# Editing a minibinder against an ester cyclase

The target is an ester cyclase from the Terrabacteria group.

Target sequence: MAGNESRNKETVRRFYEEVANQGRLELIDEMAVPDHVEHNPFPQQSQGAEGLKQRVTMVRAAFNPRFTIEHLIAEGDQVAVMWSNRGTHVGDWFGFAPTGKEINTHGVDIHLLRDGRLAEHWDVVDLLDFLTKVGVLPTPPATARSQR

Starting binder: SEEDEEEVVNANFNELVMGLLGAMVEIDQGVEDVDVDMEYDEKTNELKVYISVGGKTIIYTMIIQSELEYEYLYHLVERVKKKREEKKRKKKQ

Folding the sequences together gives this model.
């Protein structure tokens, strides 16, 4: 029980540090189950561990990310991660040409693990902030009522 | 091949954005039957975004919690429409 949570945290920590940040996608074959389930897929992202590789590839190609784990909480077979990501918009993002702008995005991921391997994934991303910083959406006016 | 069908999805901001990005990808891949539209009810703050692909329509519904959410979604819907118009003009050749 406590040992499972420590192991699960370590798997999740390695995913961000070694896979997302360093691009060691081959590690997904040992870190994730083949039938991995994505609950918040990107457009045209496949399911399974291959889909997870595809997702990481897309993010890395578009943003050259640097994830920092801000908080890491485990309970049972679930691990919640509050993260920040510093990157640069250097590649295509679903039809948006690279802007060269720096990003600093935040989000929370929930991973369900099975026998110490990533099995399911959910996320909530501060997408408004991200889209504003990459210039997809306009910077909000400083005097707008909704900004107060 | 299918009859026109509609599905209603109660969505949050991120889910609606992903639906619109999906429509952009379909248009880029040459799918011709992609249309989007939106309706906003100021009395209820309910936004409806209609995304039609290949005769199937998904109606995303969302309660707007800020003007910024509305402005982002409006802008993104307009970009999808513009992409659709550009593809139609190029096909004319």
């Amino acid at each position: 029980m406590a040992g499972n949570e420590s192991r699960n945290k370590e798997t999740v920590r390695r995913f961000y540090e070694e896979v997302a940040n360093q691009g060691r996608l081959e590690l997904i074959d040992e870190m994730a189950v083949p039938d991995h389930v994505e609950h918040n897929p990107f457009p045209q992202q496949s399911q399974g561990a291959e889909g997870l590789k595809q997702r990481v590839t897309m993010v890395r190609a578009a943003f050259n990310p640097r994830f920092t784990i801000e908080h890491l909480i485990a309970e049972g077979d679930q691990v919640a991660v509050m993260w920040s990501n510093r990157g640069t918009h250097v590649g295509d993002w679903f039809g948006f040409a690279p802007t060269g702008k720096e990003i600093n995005t935040h989000g929370v991921d929930i991973h369900l693990l099975r026998d110490g391997r990533l099995a399911e994934h959910w996320d909530v991303v501060d997408l408004l902030d991200f889209l504003t910083k990459v210039g997809v959406l306009p910077t909000p006016p400083a005097t707008a009522r909704s900004q107060r | 091949s299918e009859e026109d069908e509609e599905e209603v999805v109660n969505a949050n901001f991120n889910e609606l954005v992903m639906g619109l990005l999906g429509a952009m990808v379909e248009i880029d891949q040459g799918v011709e039957d992609v249309d989007v539209d939106m309706e906003y009810d100021e009395k209820t703050n309910e936004l409806k975004v209609y995304i039609s692909v290949g005769g199937k329509t998904i109606i995303y519904t969302m309660i707007i919690q800020s003007e910024l959410e509305y402005e982002y979604l409006y802008h993104l819907v307009e970009r999808v429409k513009k992409k659709r118009e550009e593809k139609k003009r190029k096909k004319k050749q």

All structures and binding outcomes here come from computation, and none has been measured.

## V25L

What does a longer aliphatic side chain do at binder position 25, in helix 1? V25L is predicted to improve binding. Leucine rests against target Q44 and F94, as valine did, while binder L76 gains contact with target F96. The extra reach may fill the space beside the F94 ring better. This mutant becomes the current lead.

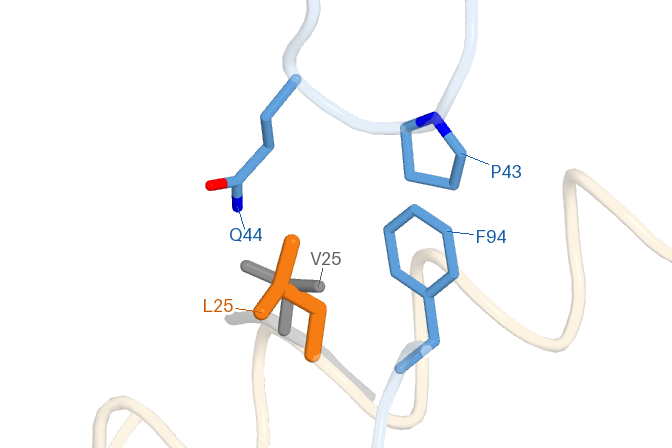
V25L beside target P43, Q44 and F94, with the old side chain gray, the new one orange and target residues blue. Each close-up shows one of several predicted models, with close polar atoms joined by dashes; the description keeps to bonds found in a majority of the models.

## Y72F

How does the binder respond to Y72F, in helix 2? Predicted affinity hardly changes. Tyrosine hydrogen-bonds to target T132 and touches L128, L137, P138 and P140. Phenylalanine gives up the bond and the prolines but lies against target L128, L131, T132 and L137, so the hydroxyl seems dispensable. The edit is not kept.

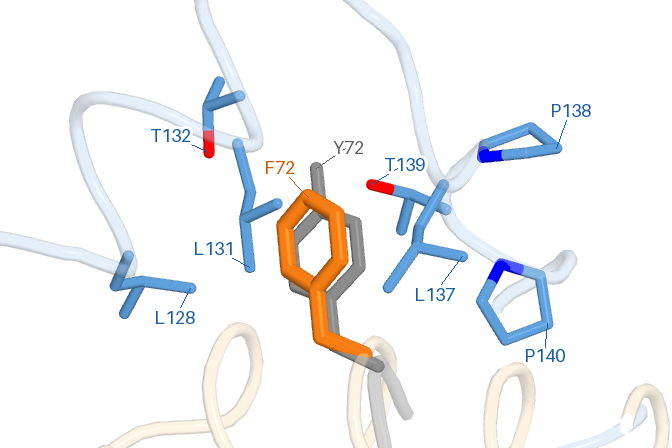
Y72F among target L128, L131, T132 and L137.

## Y70F

And the same substitution nearby, Y70F? It ranks about level with the current lead. Neither ring makes lasting contact with the target, so the hydroxyl has no interface role to lose. The lead stays as it is.

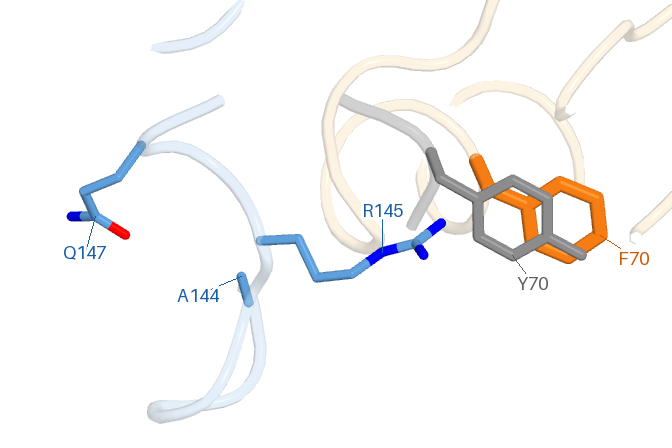
Y70F with target A144, R145 and Q147.

## Q29R

What follows from putting arginine at position 29 of helix 1? With Q29R, predicted affinity falls sharply. Glutamine hydrogen-bonds to target Q44, whereas arginine only leans on it. Binder M18 also loses target P43, and binder L76 loses target F96. A neutral amide probably pairs with Q44 better than a long, charged group does. Q29 stays.

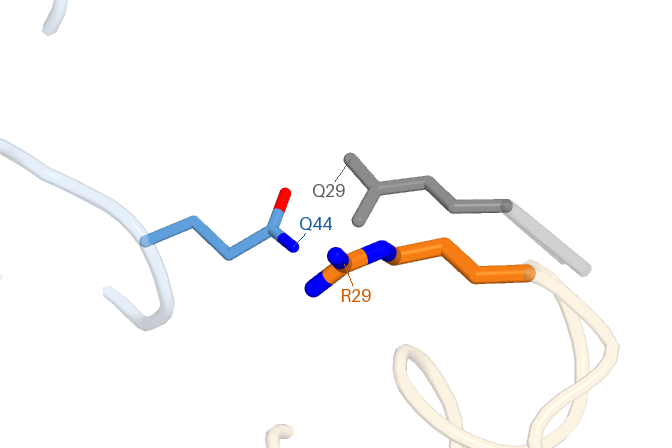
Q29R next to target Q44.

## N14M

How does a nonpolar side chain fare at position 14, also in helix 1? N14M is expected to reduce affinity greatly. Asparagine hydrogen-bonds to the backbone of target V125 and touches L127. Methionine keeps only the L127 contact, the binder shifts, and its F13 and V17 lose their contacts with target leucines. The backbone bond may hold this helix in register. The edit is dropped.

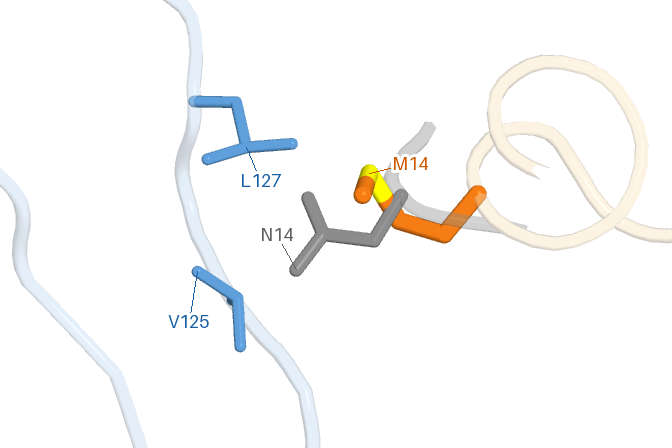
N14M near target V125 and L127.

## N14Q + E26N + L68E

What happens when N14Q + E26N + L68E alters both helices at once? The mutant ranks far worse and is set aside. In the current lead, N14 bonds to the target V125 backbone, E26 grazes target Q44, and L68 sits against target L128. The mutant cannot be placed reliably, so its contacts are unknown. A charge beside nonpolar L128 is a plausible cost, but the edits cannot be judged separately here.

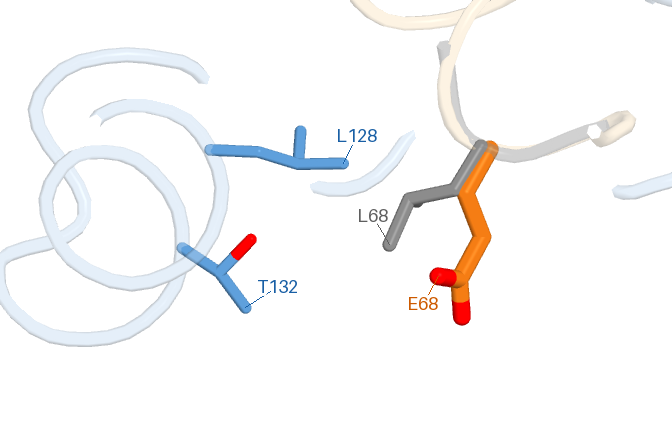
L68E near target L128 and T132, with the mutant laid onto the earlier design's pose.

## E78L

Does E78L, trading a charge for a leucine in helix 2, make a difference? Predicted binding is essentially unchanged. Neither side chain engages the target consistently. Contacts shift elsewhere, with binder R79 gaining a bond to the target V136 backbone and binder Y72 losing its bond to target T132, to no net effect. E78 remains.

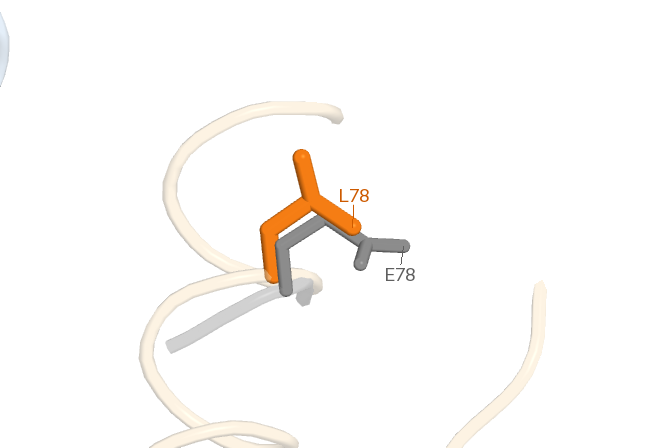
E78L, with no target residue close enough to be drawn.

## N14Q + D28S + Y70F

What does the combination N14Q + D28S + Y70F do? Predicted binding is stronger, and this mutant becomes the current lead. Glutamine, a methylene longer than asparagine, keeps the target V125 backbone bond and the L127 contact. It adds a hydrogen bond to target D123 and contact with V124 and V125. The binder shifts, bringing its L76 against target V136.

Binder position 28 only brushes target G95 before and after, and position 70 stays off the interface. Q14 is a tempting explanation, and Y70F alone was neutral, but removing the charge of D28 could also contribute.

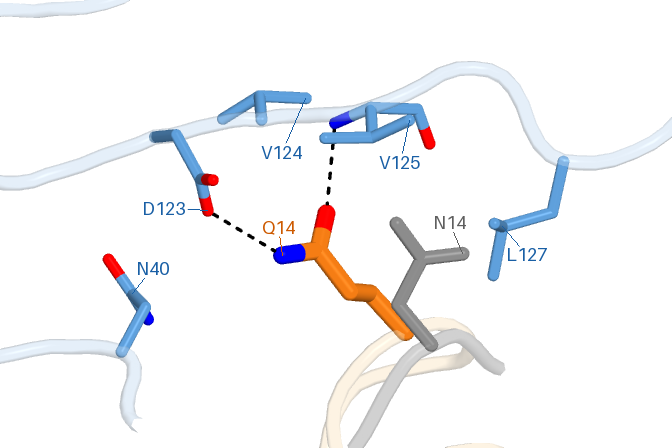
N14Q with target N40, D123, V124, V125 and L127.

## K81R

Does it matter which basic residue occupies position 81 of helix 2? K81R leaves predicted affinity about where it was. The charge is conserved, and neither side chain has a steady target partner. K81 is retained.

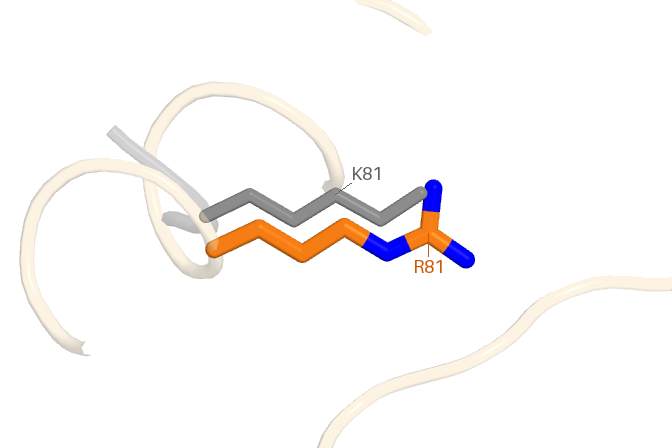
K81R, with no target residue near enough to appear.

## S28R + L68M + Y72F

How does S28R + L68M + Y72F compare with the current lead? It is predicted to impair binding and is not adopted. Where serine skimmed target G95, R28 presses against it and forms a salt bridge with target D92. Binder position 68 keeps a faint contact with target L128 but loses the one with L137. F72 keeps target L128 and L137 while losing L131, V136 and the T132 bond.

Thinner nonpolar contact may outweigh the salt bridge, though no single edit can be blamed. Y72F alone was neutral in an earlier lead.

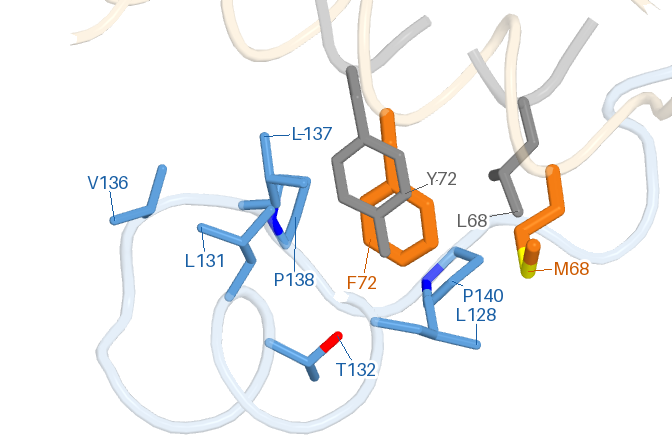
Y72F and L68M with target L128, L131, T132, V136 and L137.

## Q14D

What comes of a short, acidic side chain at position 14? Predicted affinity falls with Q14D. Aspartate still touches target L127 but loses glutamine's bonds to D123 and the V125 backbone. A carboxylate cannot donate hydrogen bonds as an amide does, and target D123 may repel it. Q14 stays.

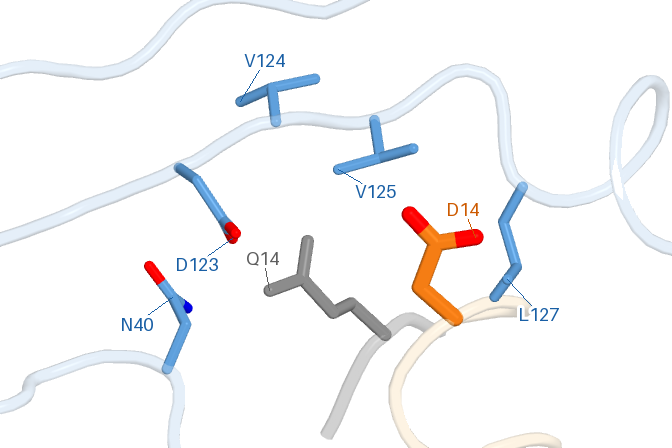
Q14D beside target D123, V124, V125 and L127.

## L76E

What is the effect of L76E, in helix 2? Predicted binding is far weaker. Leucine lies against target F96 and V136, and with glutamate no dependable binding arrangement emerges. Burying a carboxylate against these nonpolar side chains would probably cost hydration with nothing in return. The edit is discarded.

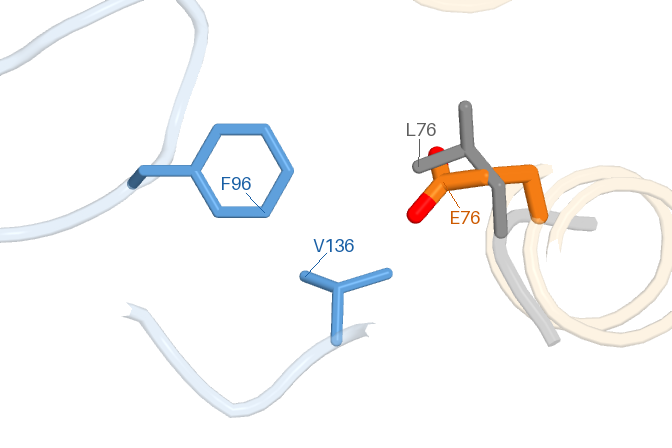
L76E with target F96 and V136.

## Q14R

How does a positive charge do at position 14? Q14R ranks worse than the current lead. Arginine forms a salt bridge with target D123 and bonds to the N40 backbone, but it loses glutamine's V125 backbone bond and approaches the like-charged target R55. Methionine and aspartate also lack the V125 bond, which suggests it matters more than pairing charges with D123. The lead keeps Q14.

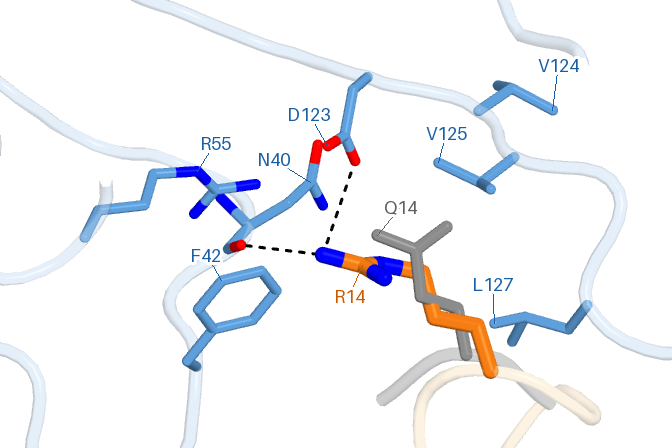
Q14R among target N40, R55, D123, V125 and L127.

## L76R

And a positive charge at position 76? L76R is expected to reduce affinity severely and is dropped. As with glutamate, the binder has no reliable placement, so nothing can be said of what replaces leucine's contacts with target F96 and V136. Since both charges fare badly, this site probably needs a nonpolar side chain.

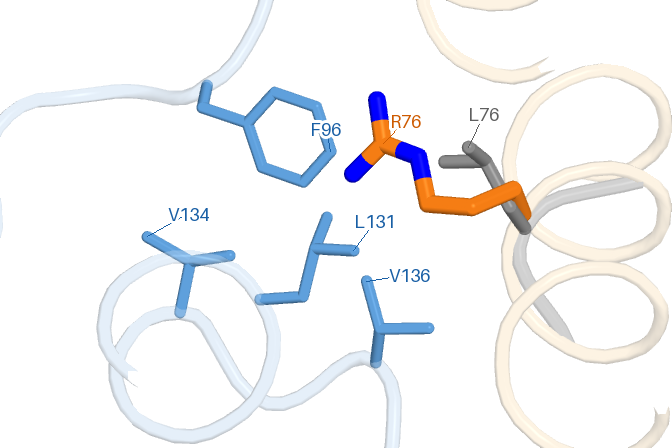
L76R near target F96, L131, V134 and V136, with the mutant laid onto the earlier design's pose.

## Y72A

What if Y72A cuts the side chain back to a methyl group? Predicted affinity rises, and this mutant becomes the current lead. Tyrosine touches target L128, L131, V136 and L137 and bonds to T132, whereas alanine touches only L137. The contacts do not explain the gain. A ring may crowd this spot, which would fit phenylalanine bringing no benefit, but that is conjecture.

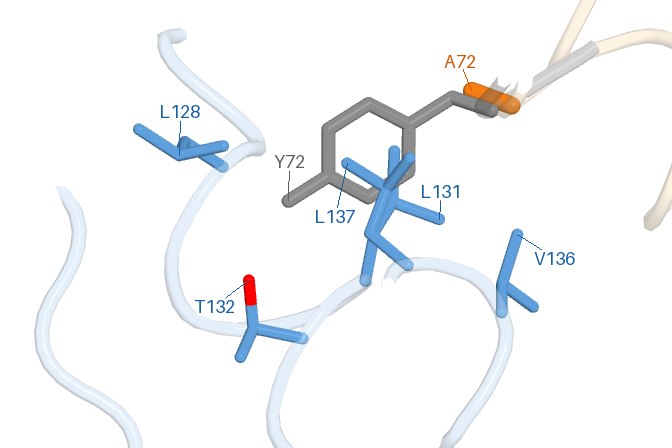
Y72A with target L128, L131, T132, V136 and L137.

## E26N

What does E26N, in helix 1, do by itself? It ranks about the same. In the current lead, glutamate hydrogen-bonds to target Q44, which the shorter asparagine scarcely reaches. That bond appears expendable, perhaps because binder Q29 also bonds to Q44. E26 remains.

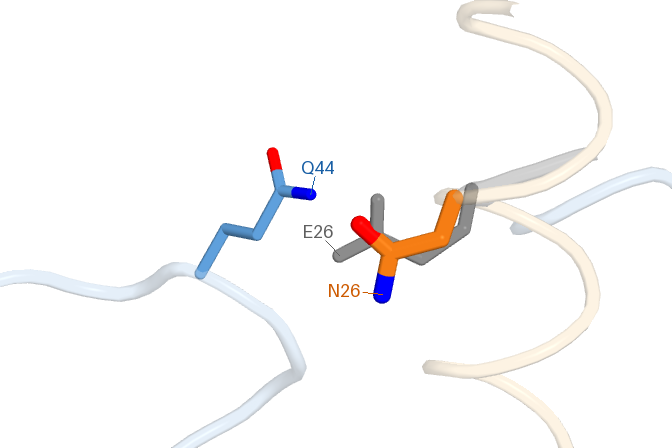
E26N next to target Q44.

## Q29M

How does methionine, similar to glutamine in length, fare at position 29? Q29M is predicted to impair binding. The hydrogen bond to target Q44 becomes a simple contact, and binder M18 loses target F42. Arginine also lost this bond and fared worse still, so the amide pairing seems to be what counts. The edit is not kept.

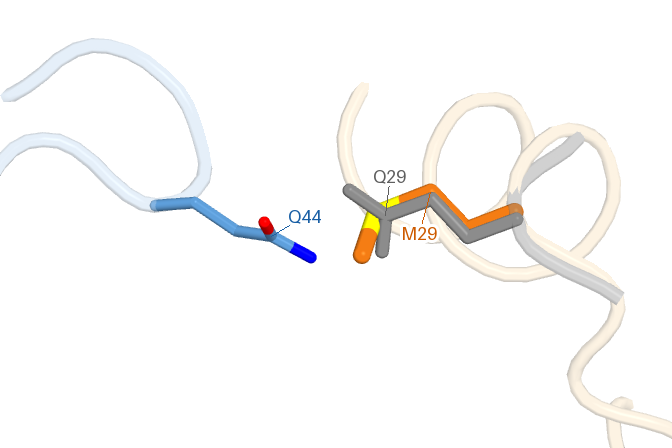
Q29M next to target Q44.

## I27A + L73V + H75G

What results from shrinking side chains in both helices with I27A + L73V + H75G? Predicted affinity holds about steady. Binder positions 27 and 73 have no persistent target contact before or after. H75 rests on target V136, which glycine only grazes, while binder L76 gains contact with target L131. These side chains may matter little, or their effects may cancel. None of the edits is carried forward.

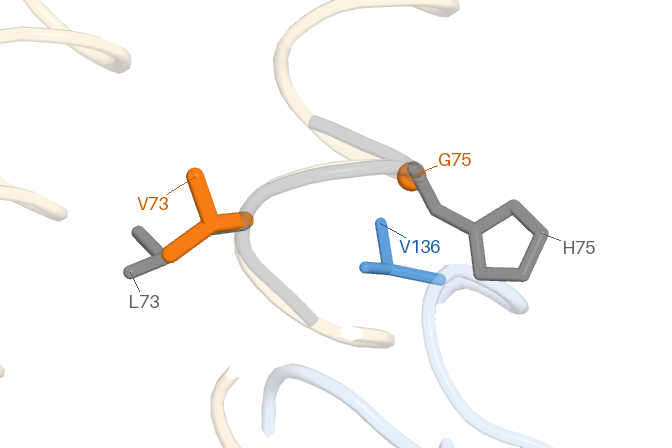
H75G and L73V with target V136.

## The resulting design

The best design overall carries N14Q + V25L + D28S + Y70F + Y72A. It ranks far better than the starting binder, and its interface is predicted with confidence.

Final binder: SEEDEEEVVNANFQELVMGLLGAMLEISQGVEDVDVDMEYDEKTNELKVYISVGGKTIIYTMIIQSELEFEALYHLVERVKKKREEKKRKKKQ

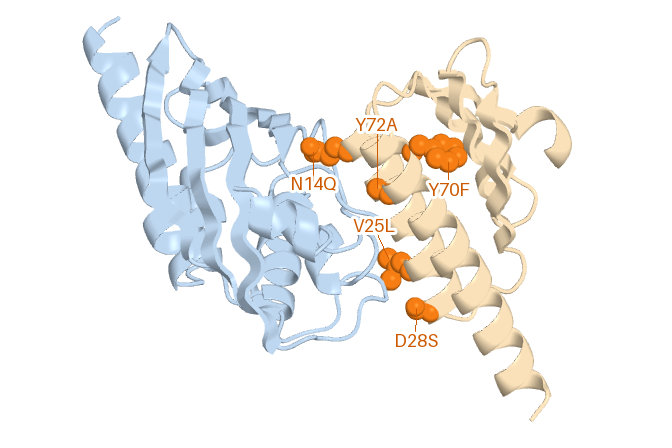
The whole final complex, with the target pale blue, the binder pale orange and the side chains that differ from the start as orange spheres.

## What this target wants from a binder

The predictions favor a largely nonpolar interface held by neutral amides. At binder position 14, glutamine bonds to target D123 and the V125 backbone. Asparagine also makes the backbone bond, while methionine, aspartate and arginine miss it and rank worse. At position 29, glutamine pairs with target Q44 and is preferred to methionine and especially to arginine.

Leucine is favored over valine at binder position 25, against target P43, Q44 and F94. Position 76 calls for a nonpolar side chain such as leucine against target F96 and V136, and either charge should be avoided there. At position 72, beside target L137, alanine is favored over an aromatic ring. Binder F13, V17, M18 and L21 add contacts with target L131, L127, F42, F94 and F96, though no edit tests them.

The edits tried alone at binder positions 26, 70, 78 and 81 make little predicted difference. More contacts are no guarantee of stronger predicted binding, and both mutants whose new arginine forms a salt bridge rank worse. The predictions favor preserving the amide hydrogen bonds at 14 and 29 and keeping charge away from the F96 and V136 patch.